Reading a binder one mutation at a time

The target is a bacterial Mov34/MPN/PAD-1 family protein.

Target sequence: MIELRITAASRAAIAADAVACYPEEACGFIIERAGNEEVVRVTNVQNQRHAADPKRRDARTAYSMGPEAAPILIGHDRGELTIRAIYHSHPDHDAYFSVEDYKQATVWDEPSYPNAGQLVISVRSGAVRAIKAFAWNAASREFAEITLTVE

Starting binder sequence: RSFGTYKVVDLTVREMTPGRYIVYILAEDADGELQLFPIPVDEDDDEIVVEDDNGNKFIVEIER

Structure prediction before any mutation:
Amino acid sequence: MIELRITAASRAAIAADAVACYPEEACGFIIERAGNEEVVRVTNVQNQRHAADPKRRDARTAYSMGPEAAPILIGHDRGELTIRAIYHSHPDHDAYFSVEDYKQATVWDEPSYPNAGQLVISVRSGAVRAIKAFAWNAASREFAEITLTVE
Amino acid sequence: RSFGTYKVVDLTVREMTPGRYIVYILAEDADGELQLFPIPVDEDDDEIVVEDDNGNKFIVEIER
Repeated sequence: MIELRITAASRAAIAADAVACYPEEACGFIIERAGNEEVVRVTNVQNQRHAADPKRRDARTAYSMGPEAAPILIGHDRGELTIRAIYHSHPDHDAYFSVEDYKQATVWDEPSYPNAGQLVISVRSGAVRAIKAFAWNAASREFAEITLTVE
Repeated sequence: RSFGTYKVVDLTVREMTPGRYIVYILAEDADGELQLFPIPVDEDDDEIVVEDDNGNKFIVEIER
């Protein structure tokens, strides 16, 4: 993948989710179902994981997808929908693909959804500063920045 | 497949590489709250300890 194309409505929706979750990380999906692009917001349950083990990051610097993700992930694996992109936000940091983001996107050092774009939304002081797209590069075995096109 | 109060609502299995899988389990606790359990499974695993979002641990037995 060298380009991710999303609608202006989808960009607006993920930006709004990122602002609403600030100063915590937002997360969710942009999917295609029955020929329609749809944004699915997901609860970030990282604070529950942090409370259970304080050595883990909290929701200001990490995300864990809550149960809203299950129908999307399962539906994709059954061919019922396409995951166009998986998004999350970086409160008070730049839009880059971190080591923690890599861990969230991989299992057994393989991308869980290699055909989905990864969208990172930089939010500083409650305002979106940048949105960048990344995709799995099988040759280099990393997530590389790609072109994001808003239509 | 949960030990304890979880009821499995749905699941999928996907092979990531030969002999290595990701299992997504959607389960419901006694209060009706849903949790998603993404479980990496090796072909040699018989049991896997999983942790819910609150830090509770339970065993998932792998059949076949």

Both the structures and the binding outcomes here are computed predictions; nothing has been measured.

The first mutant is R20A + L34R + L36E + E51L. In the template, the binder's R20, on strand 2, rests against the target's W108. L34 and L36, on strand 3, cover the target's P67 and its A69 and A70, while E51, on strand 4, forms a salt bridge with the target's R56. Under R20A + L34R + L36E + E51L, the predicted affinity of this binder moves downward, so the template stays as it is. The model no longer settles on a trustworthy placement for the mutant, so there are no new contacts to read. A likely reason is that two of the mutations put charge against a nonpolar patch of the target, though the four changes can't be separated.

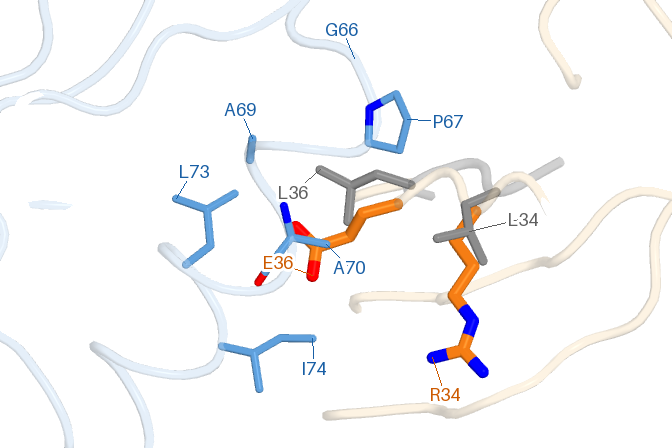
Mutations L36E and L34R laid onto the earlier pose, with old side chains gray, new ones orange, and target residues including P67, A69 and A70 blue. The close-ups each come from a single predicted structure, whose polar contacts are dashed; a bond that most other predictions lack is treated as absent in the text.

Next comes L11Y + M16I, both on strand 1. L11 meets the target's R78 through a backbone hydrogen bond, and the side chain of M16 lies against the target's W108, E110 and S112. What L11Y + M16I does, basically, is leave predicted binding about as it was, and the template is kept. Y11 still makes the backbone hydrogen bond, while I16 keeps only E110. Position 11 probably tolerates the swap because its contact comes from the backbone, which a new side chain needn't disturb.

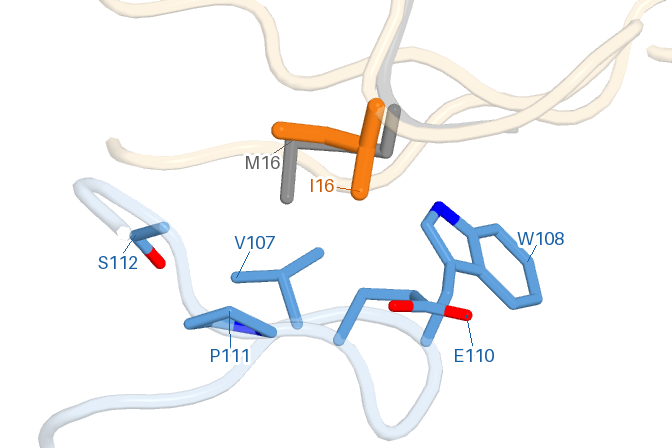
Mutation M16I beside the target's W108, E110 and S112.

The next mutant is T12S + T17K + N54H. T12, on strand 1, packs against the target's I74 and D77. T17, on the same strand, leans on the target's E110, and N54, in a loop, only grazes Q48 and A52. The complex between the target and the T12S + T17K + N54H variant is predicted to bind more tightly than the running best, so all three mutations enter the template. S12 keeps its neighbors and adds a hydrogen bond to D77. K17 now reaches W108 as well as E110, with a side-chain hydrogen bond to the backbone of W108. H54 still makes only slight contact. The gain may come from the added polar contacts, but the three mutations arrive together and none can claim it alone.

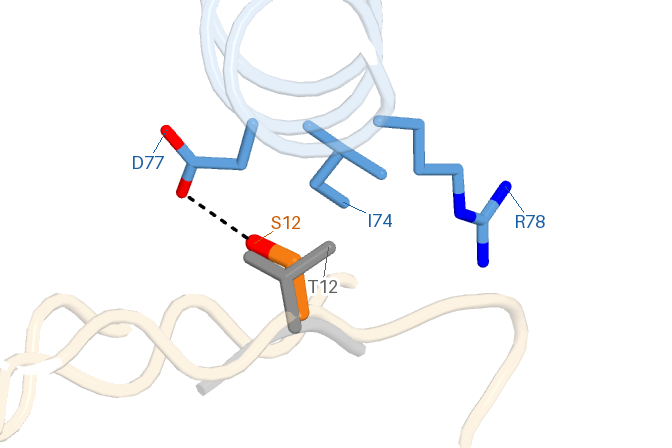
Mutation T12S beside the target's I74, D77 and R78.

Y24N is a single mutation on strand 2. In the template, Y24 packs against the target's L73 and Y113 and hydrogen-bonds to Y113. Swap in Y24N and the binder ends up, by prediction, a stronger binder, and N24 joins the template. N24 still touches L73 and now hydrogen-bonds to both D77 and Y113. Nearby, K17 trades its hydrogen bond to W108 for a salt bridge with E110, while Y21 loses a backbone hydrogen bond to W108 and D42 loses its packing there. It seems that a compact polar side chain suits this spot, where two target residues can hydrogen-bond with it.

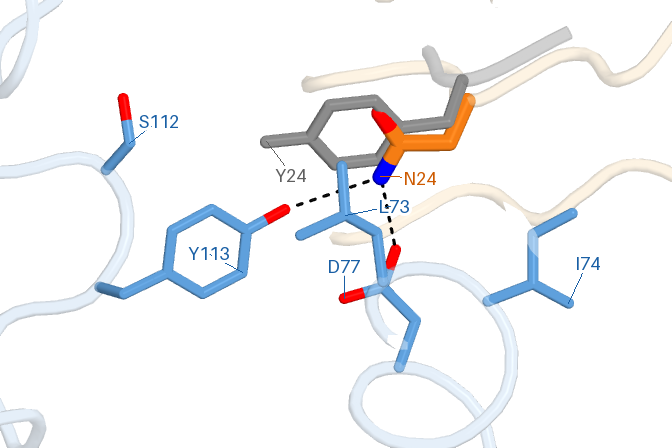
Mutation Y24N beside the target's L73, D77 and Y113.

R20I + V41L + D53R follows. R20 rests on the target's W108, and V41, on strand 3, brushes the same residue. D53, in a loop, packs against V45 and Q48 and forms a salt bridge with the target's R49. Under R20I + V41L + D53R, the predicted affinity moves downward, and the template is unchanged. I20 and L41 touch W108 much as before. R53 keeps Q48, now with a hydrogen bond, but loses V45 and the salt bridge, and E51 loses its salt bridge with R56. One plausible cause is that R53 brings positive charge to a place where the target already has R49.

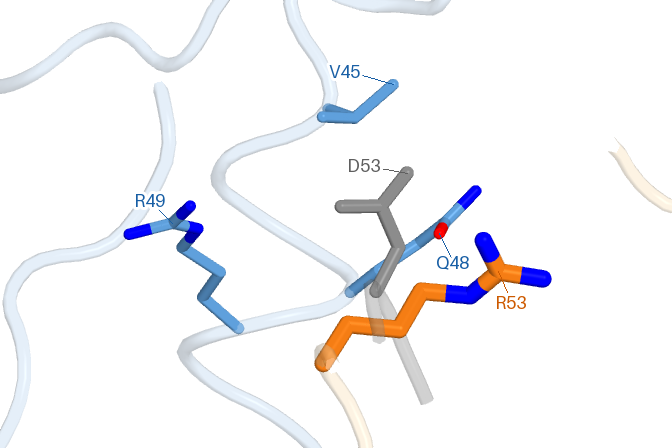
Mutation D53R beside the target's V45, Q48 and R49.

The next mutant is R14Y + R20N + D42S. R14, on strand 1, is richly connected: it packs against the target's H76, D77 and Y113, forms a salt bridge with D77, and hydrogen-bonds to Y113 and to the backbone of S112. R20 rests on W108, and D42, on strand 3, grazes it. What R14Y + R20N + D42S does, basically, is reduce predicted binding by a wide margin, so the template stands. Y14 keeps the packing and the bond to the backbone of S112, but loses the salt bridge and the hydrogen bond to Y113. N20 and S42 hold their places near W108. The missing positive charge opposite D77 is a reasonable suspect, though the other two mutations may contribute.

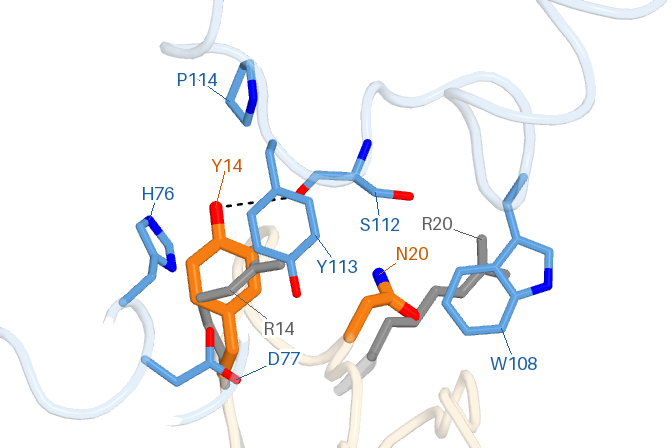
Mutations R14Y and R20N beside target residues including D77, W108, S112 and Y113.

Q35L changes one residue on strand 3, where Q35 makes only slight contact with the target's P67. The complex between the target and the Q35L variant is predicted to bind less tightly than the running best, and Q35 stays. L35 grazes P67 just as Q35 does, so the contacts don't explain the loss.

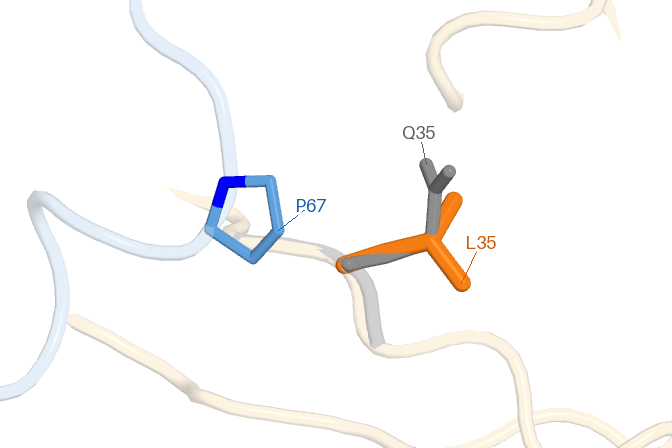
Mutation Q35L beside the target's P67.

D53Q returns to the loop residue that packs on V45 and Q48 and pairs with R49. Swap in D53Q and the binder ends up a weaker binder in the predictions, so D53 is retained. Q53 keeps both neighbors and even gains a hydrogen bond to Q48, but the salt bridge with R49 is gone. Since this mutation stands alone, it suggests that the negative charge itself matters here.

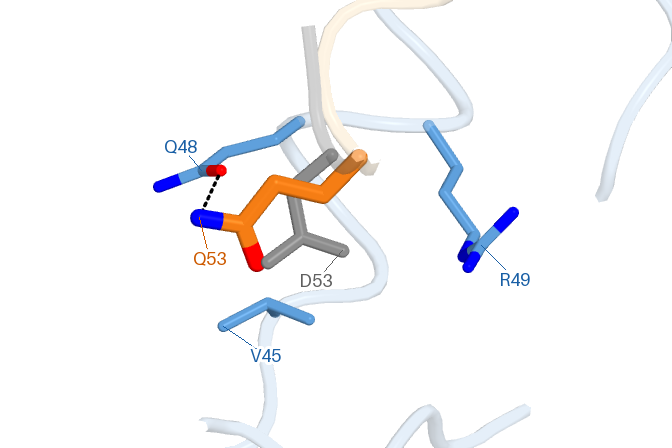
Mutation D53Q beside the target's V45, Q48 and R49.

Now D10E + Q35K + P40V. D10, on strand 1, packs against the target's I74 and forms a salt bridge with R78. Q35 grazes P67, and P40, on strand 3, rests against V107 and W108. Under D10E + Q35K + P40V, the predicted affinity moves downward, and none of the three is kept. E10 keeps the salt bridge, V40 keeps both neighbors, and K35 shifts toward Q48. Elsewhere, D42 regains W108 and D53 gains a backbone hydrogen bond with R49, but M16 loses V107 and L34 loses P67. Those lost nonpolar contacts may be part of the cost; which mutation causes them is unclear.

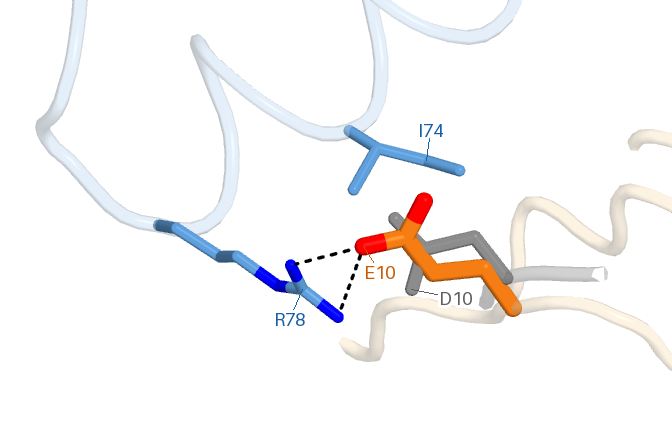
Mutation D10E beside the target's I74 and R78.

D44E + E61P changes two loop residues, neither of which steadily touches the target. What D44E + E61P does, basically, is boost predicted binding by a large step, and both mutations enter the template. E44 and P61 remain clear of the target, and the only listed change is that L36 gives up A69. The contacts don't account for the gain, and the pair can't be split.

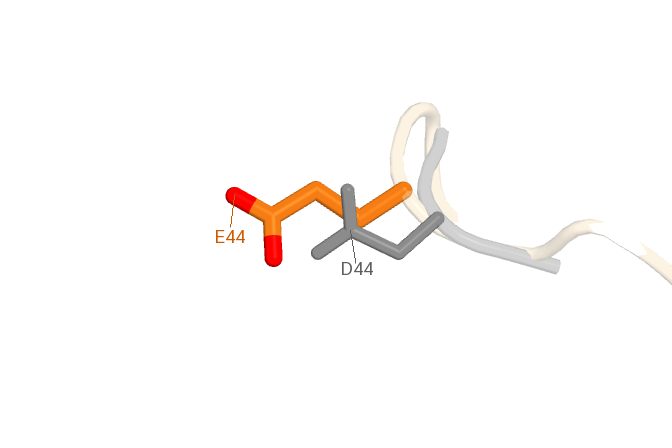
Mutation D44E, with no target residue close enough to be drawn.

S2K + Q35H + L36V + R64I comes next. S2 and R64 sit in loops away from the target, Q35 grazes P67, and L36 packs against A70 and L73. The complex between the target and the S2K + Q35H + L36V + R64I variant is predicted to bind more tightly than the running best, so all four are carried forward. V36 now covers G66, P67 and A70, and H35 still grazes P67, while K2 and I64 stay out of contact. E51 loses its salt bridge with R56, and D53 loses V45 and Q48 but keeps R49. V36 may help as a nonpolar side chain on a nonpolar patch, but the credit belongs to the group.

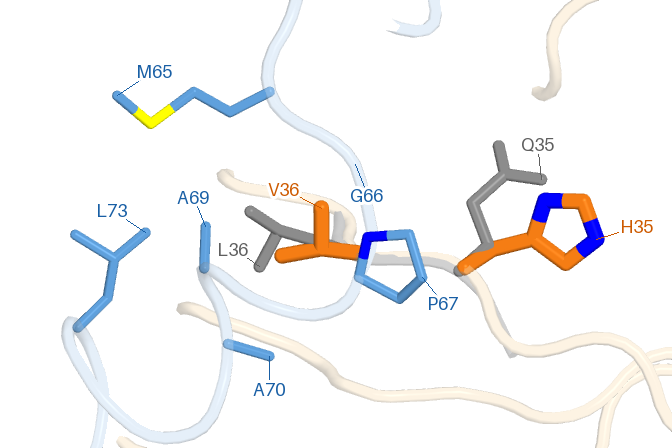
Mutations L36V and Q35H beside target residues including G66, P67, A70 and L73.

N24M + L34W tests two strand positions. N24 touches L73 and hydrogen-bonds to D77 and Y113, and L34 packs against P67. Swap in N24M + L34W and the binder ends up, by prediction, a much weaker binder, so the template holds. M24 packs against L73 and I74 but loses both hydrogen bonds, while W34 still covers P67. Methionine's nonpolar side chain probably can't replace what asparagine offers D77 and Y113, though L34W may share the blame.

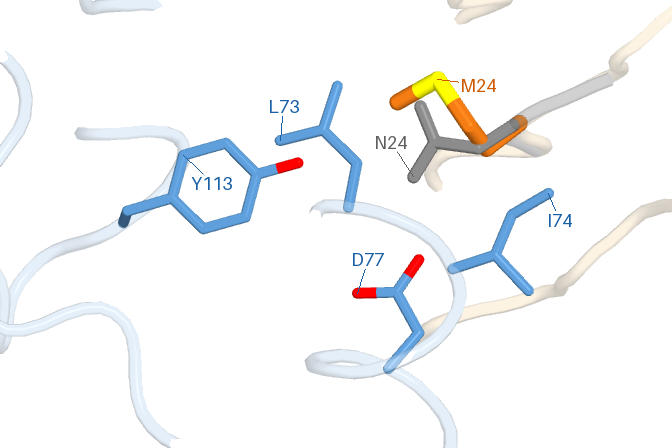
Mutation N24M beside the target's L73, I74, D77 and Y113.

F3W replaces one aromatic residue with a larger one, in a loop with no steady target contact. Under F3W, the predicted affinity moves downward, and F3 stays. W3 doesn't touch the target either, so the contacts offer no explanation.

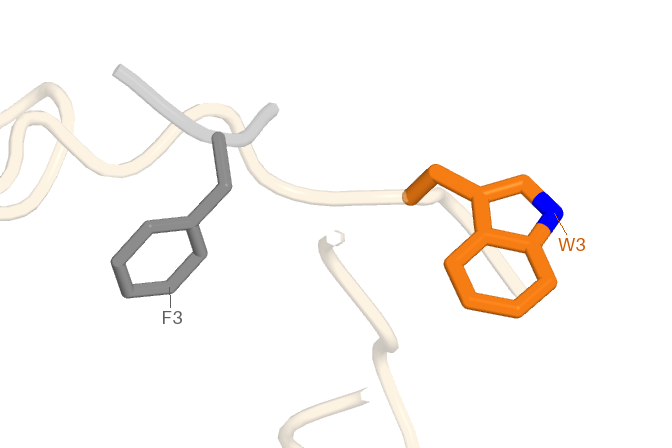
Mutation F3W, with the old binder laid onto the new pose and no target residue close enough to be drawn.

The next mutant is L11D + R14M + V36L + P40L. L11 holds R78 through its backbone, R14 makes its salt bridge with D77 and its bonds to S112 and Y113, V36 covers G66, P67 and A70, and P40 rests on V107 and W108. What L11D + R14M + V36L + P40L does, basically, is reduce predicted binding sharply, and the template is kept. The model again finds no reliable placement, so the new contacts are unknown. Losing the charge of R14 opposite D77 is one likely factor among four mutations.

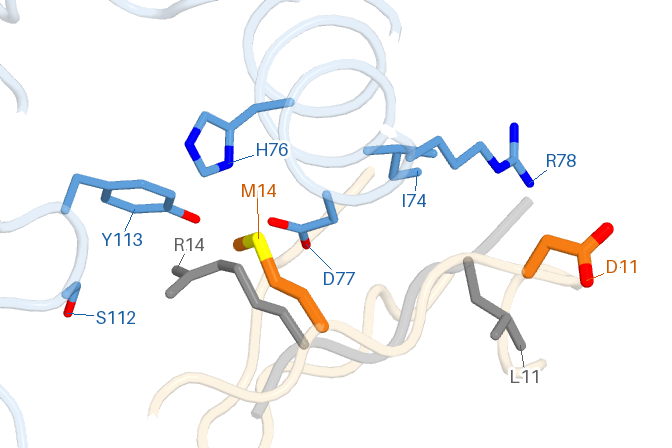
Mutations R14M and L11D laid onto the earlier pose, beside target residues including D77, R78, S112 and Y113.

I39V trims a strand 3 residue that has no steady contact with the target. The complex between the target and the I39V variant is predicted to bind about as tightly as the running best, and I39 is kept. V39 makes no steady contact either, which fits a small change between similar nonpolar side chains.

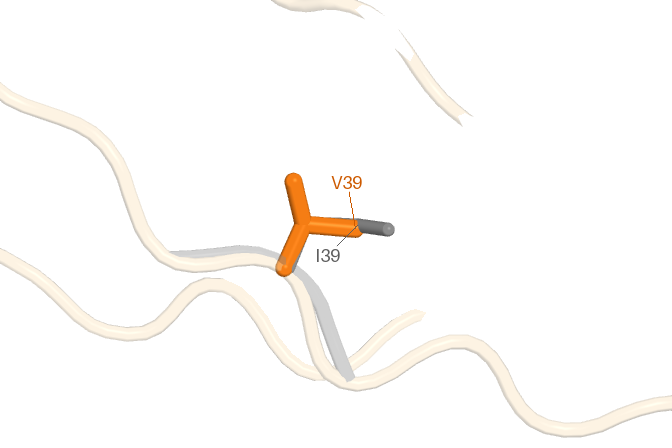
Mutation I39V, with no target residue close enough to be drawn.

D10N + M16L + R20L + N24L follows. D10 pairs with R78 and packs on I74, M16 lies against V107 and E110, R20 rests on W108, and N24 bonds to D77 and Y113. Swap in D10N + M16L + R20L + N24L and the binder ends up a far weaker binder in the predictions, so none is adopted. N10 keeps a hydrogen bond to R78 but not the salt bridge, L16 moves to S112, L20 touches W108 and E110, and L24 keeps only L73. D53 gains a salt bridge with R56, and V36 loses P67. The set removes several polar contacts at once, which probably hurts.

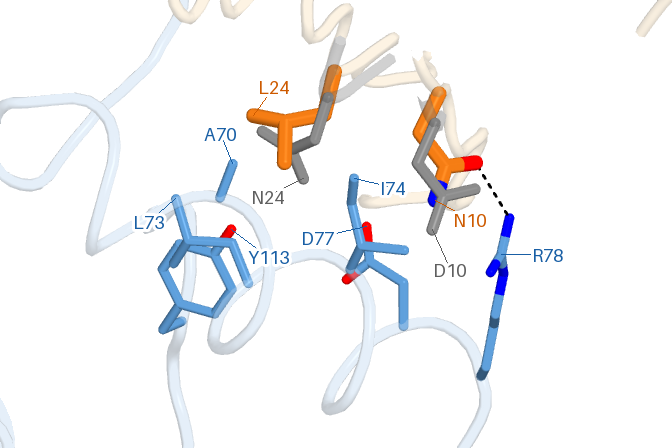
Mutations N24L and D10N beside target residues including L73, I74, D77, R78 and Y113.

L11I + I22L + D45E makes three conservative swaps. L11 has its backbone bond to R78, I22, on strand 2, grazes V107 and S112, and D45 sits in a loop off the target. Under L11I + I22L + D45E, the predicted affinity moves downward, and the template is unchanged. I11 keeps the backbone bond, L22 now packs on Y113, and E45 stays clear. These contacts give no obvious reason for the loss.

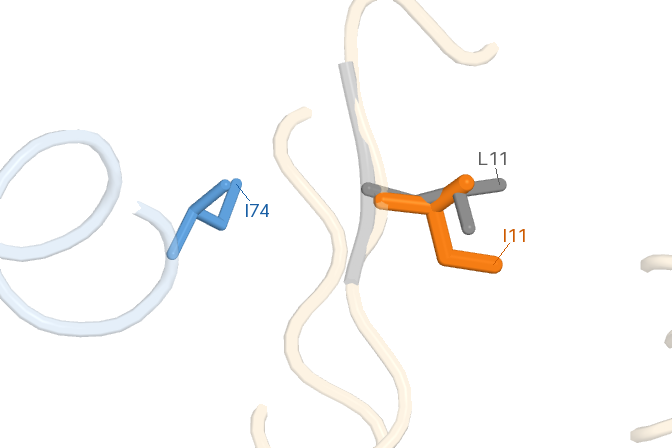
Mutation L11I beside the target's I74.

S12Q is a single mutation on strand 1, where S12 packs against I74 and D77 and hydrogen-bonds to D77. What S12Q does, basically, is reduce predicted binding by a large margin, and S12 stays. Q12 only skims D77. Its neighbors suffer too: D10 loses I74 and R78, and L11 loses its backbone bond to R78. K17 and Y21 regain hydrogen bonds to W108, evidently not enough to compensate. Glutamine is probably too large for this spot.

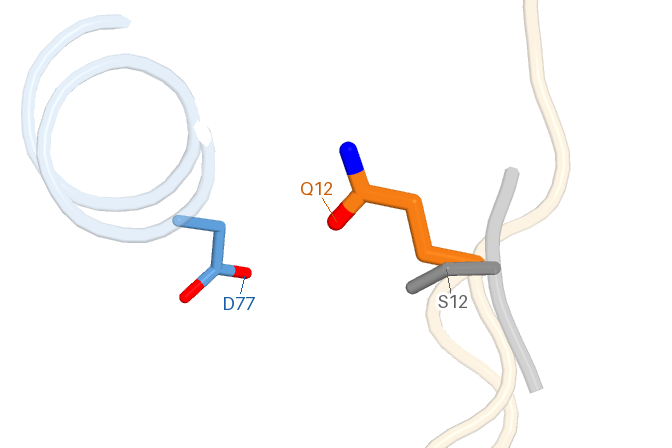
Mutation S12Q, with the old binder laid onto the new pose, beside the target's D77.

The overall best is therefore the template that includes S2K, Q35H, L36V and R64I on top of the earlier gains. It is predicted to bind far better than the starting binder.

Final binder sequence: RKFGTYKVVDLSVREMKPGRYIVNILAEDADGELHVFPIPVDEEDDEIVVEDDHGNKFIVPIEI

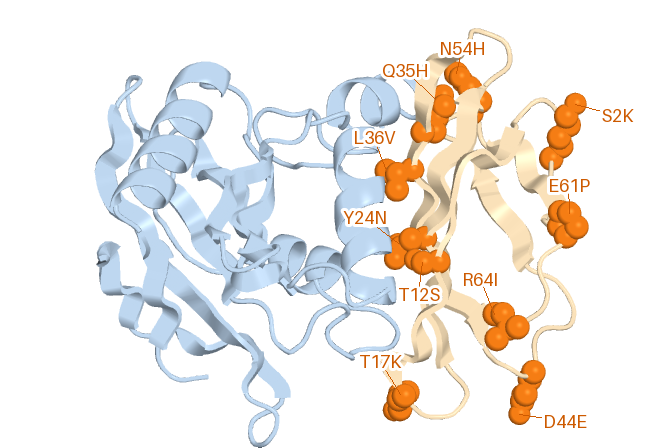
The whole final complex, with the target pale blue, the binder pale orange, and the side chains that differ from the start shown as orange spheres.

What does this target want from a binder? The predictions favor a strand 1 that matches the target's charges: an acid at position 10 for R78, arginine at 14 for D77, and probably lysine at 17 near E110. Position 12 favors a small hydroxyl side chain, and glutamine alone is costly there. At 24, asparagine is favored over tyrosine, and the groups carrying methionine or leucine there do much worse. At 53, aspartate is favored for its charge opposite R49. Leucine at 34 and valine or leucine at 36 suit the nonpolar patch around P67 and A70, so charge is best avoided there. Arginine at 20 and proline at 40 are also safest kept, though their replacements were only tried in groups. Beyond the contacts, leave F3 alone, avoid leucine at 35, and remember that D44E + E61P helps for reasons the interface doesn't show.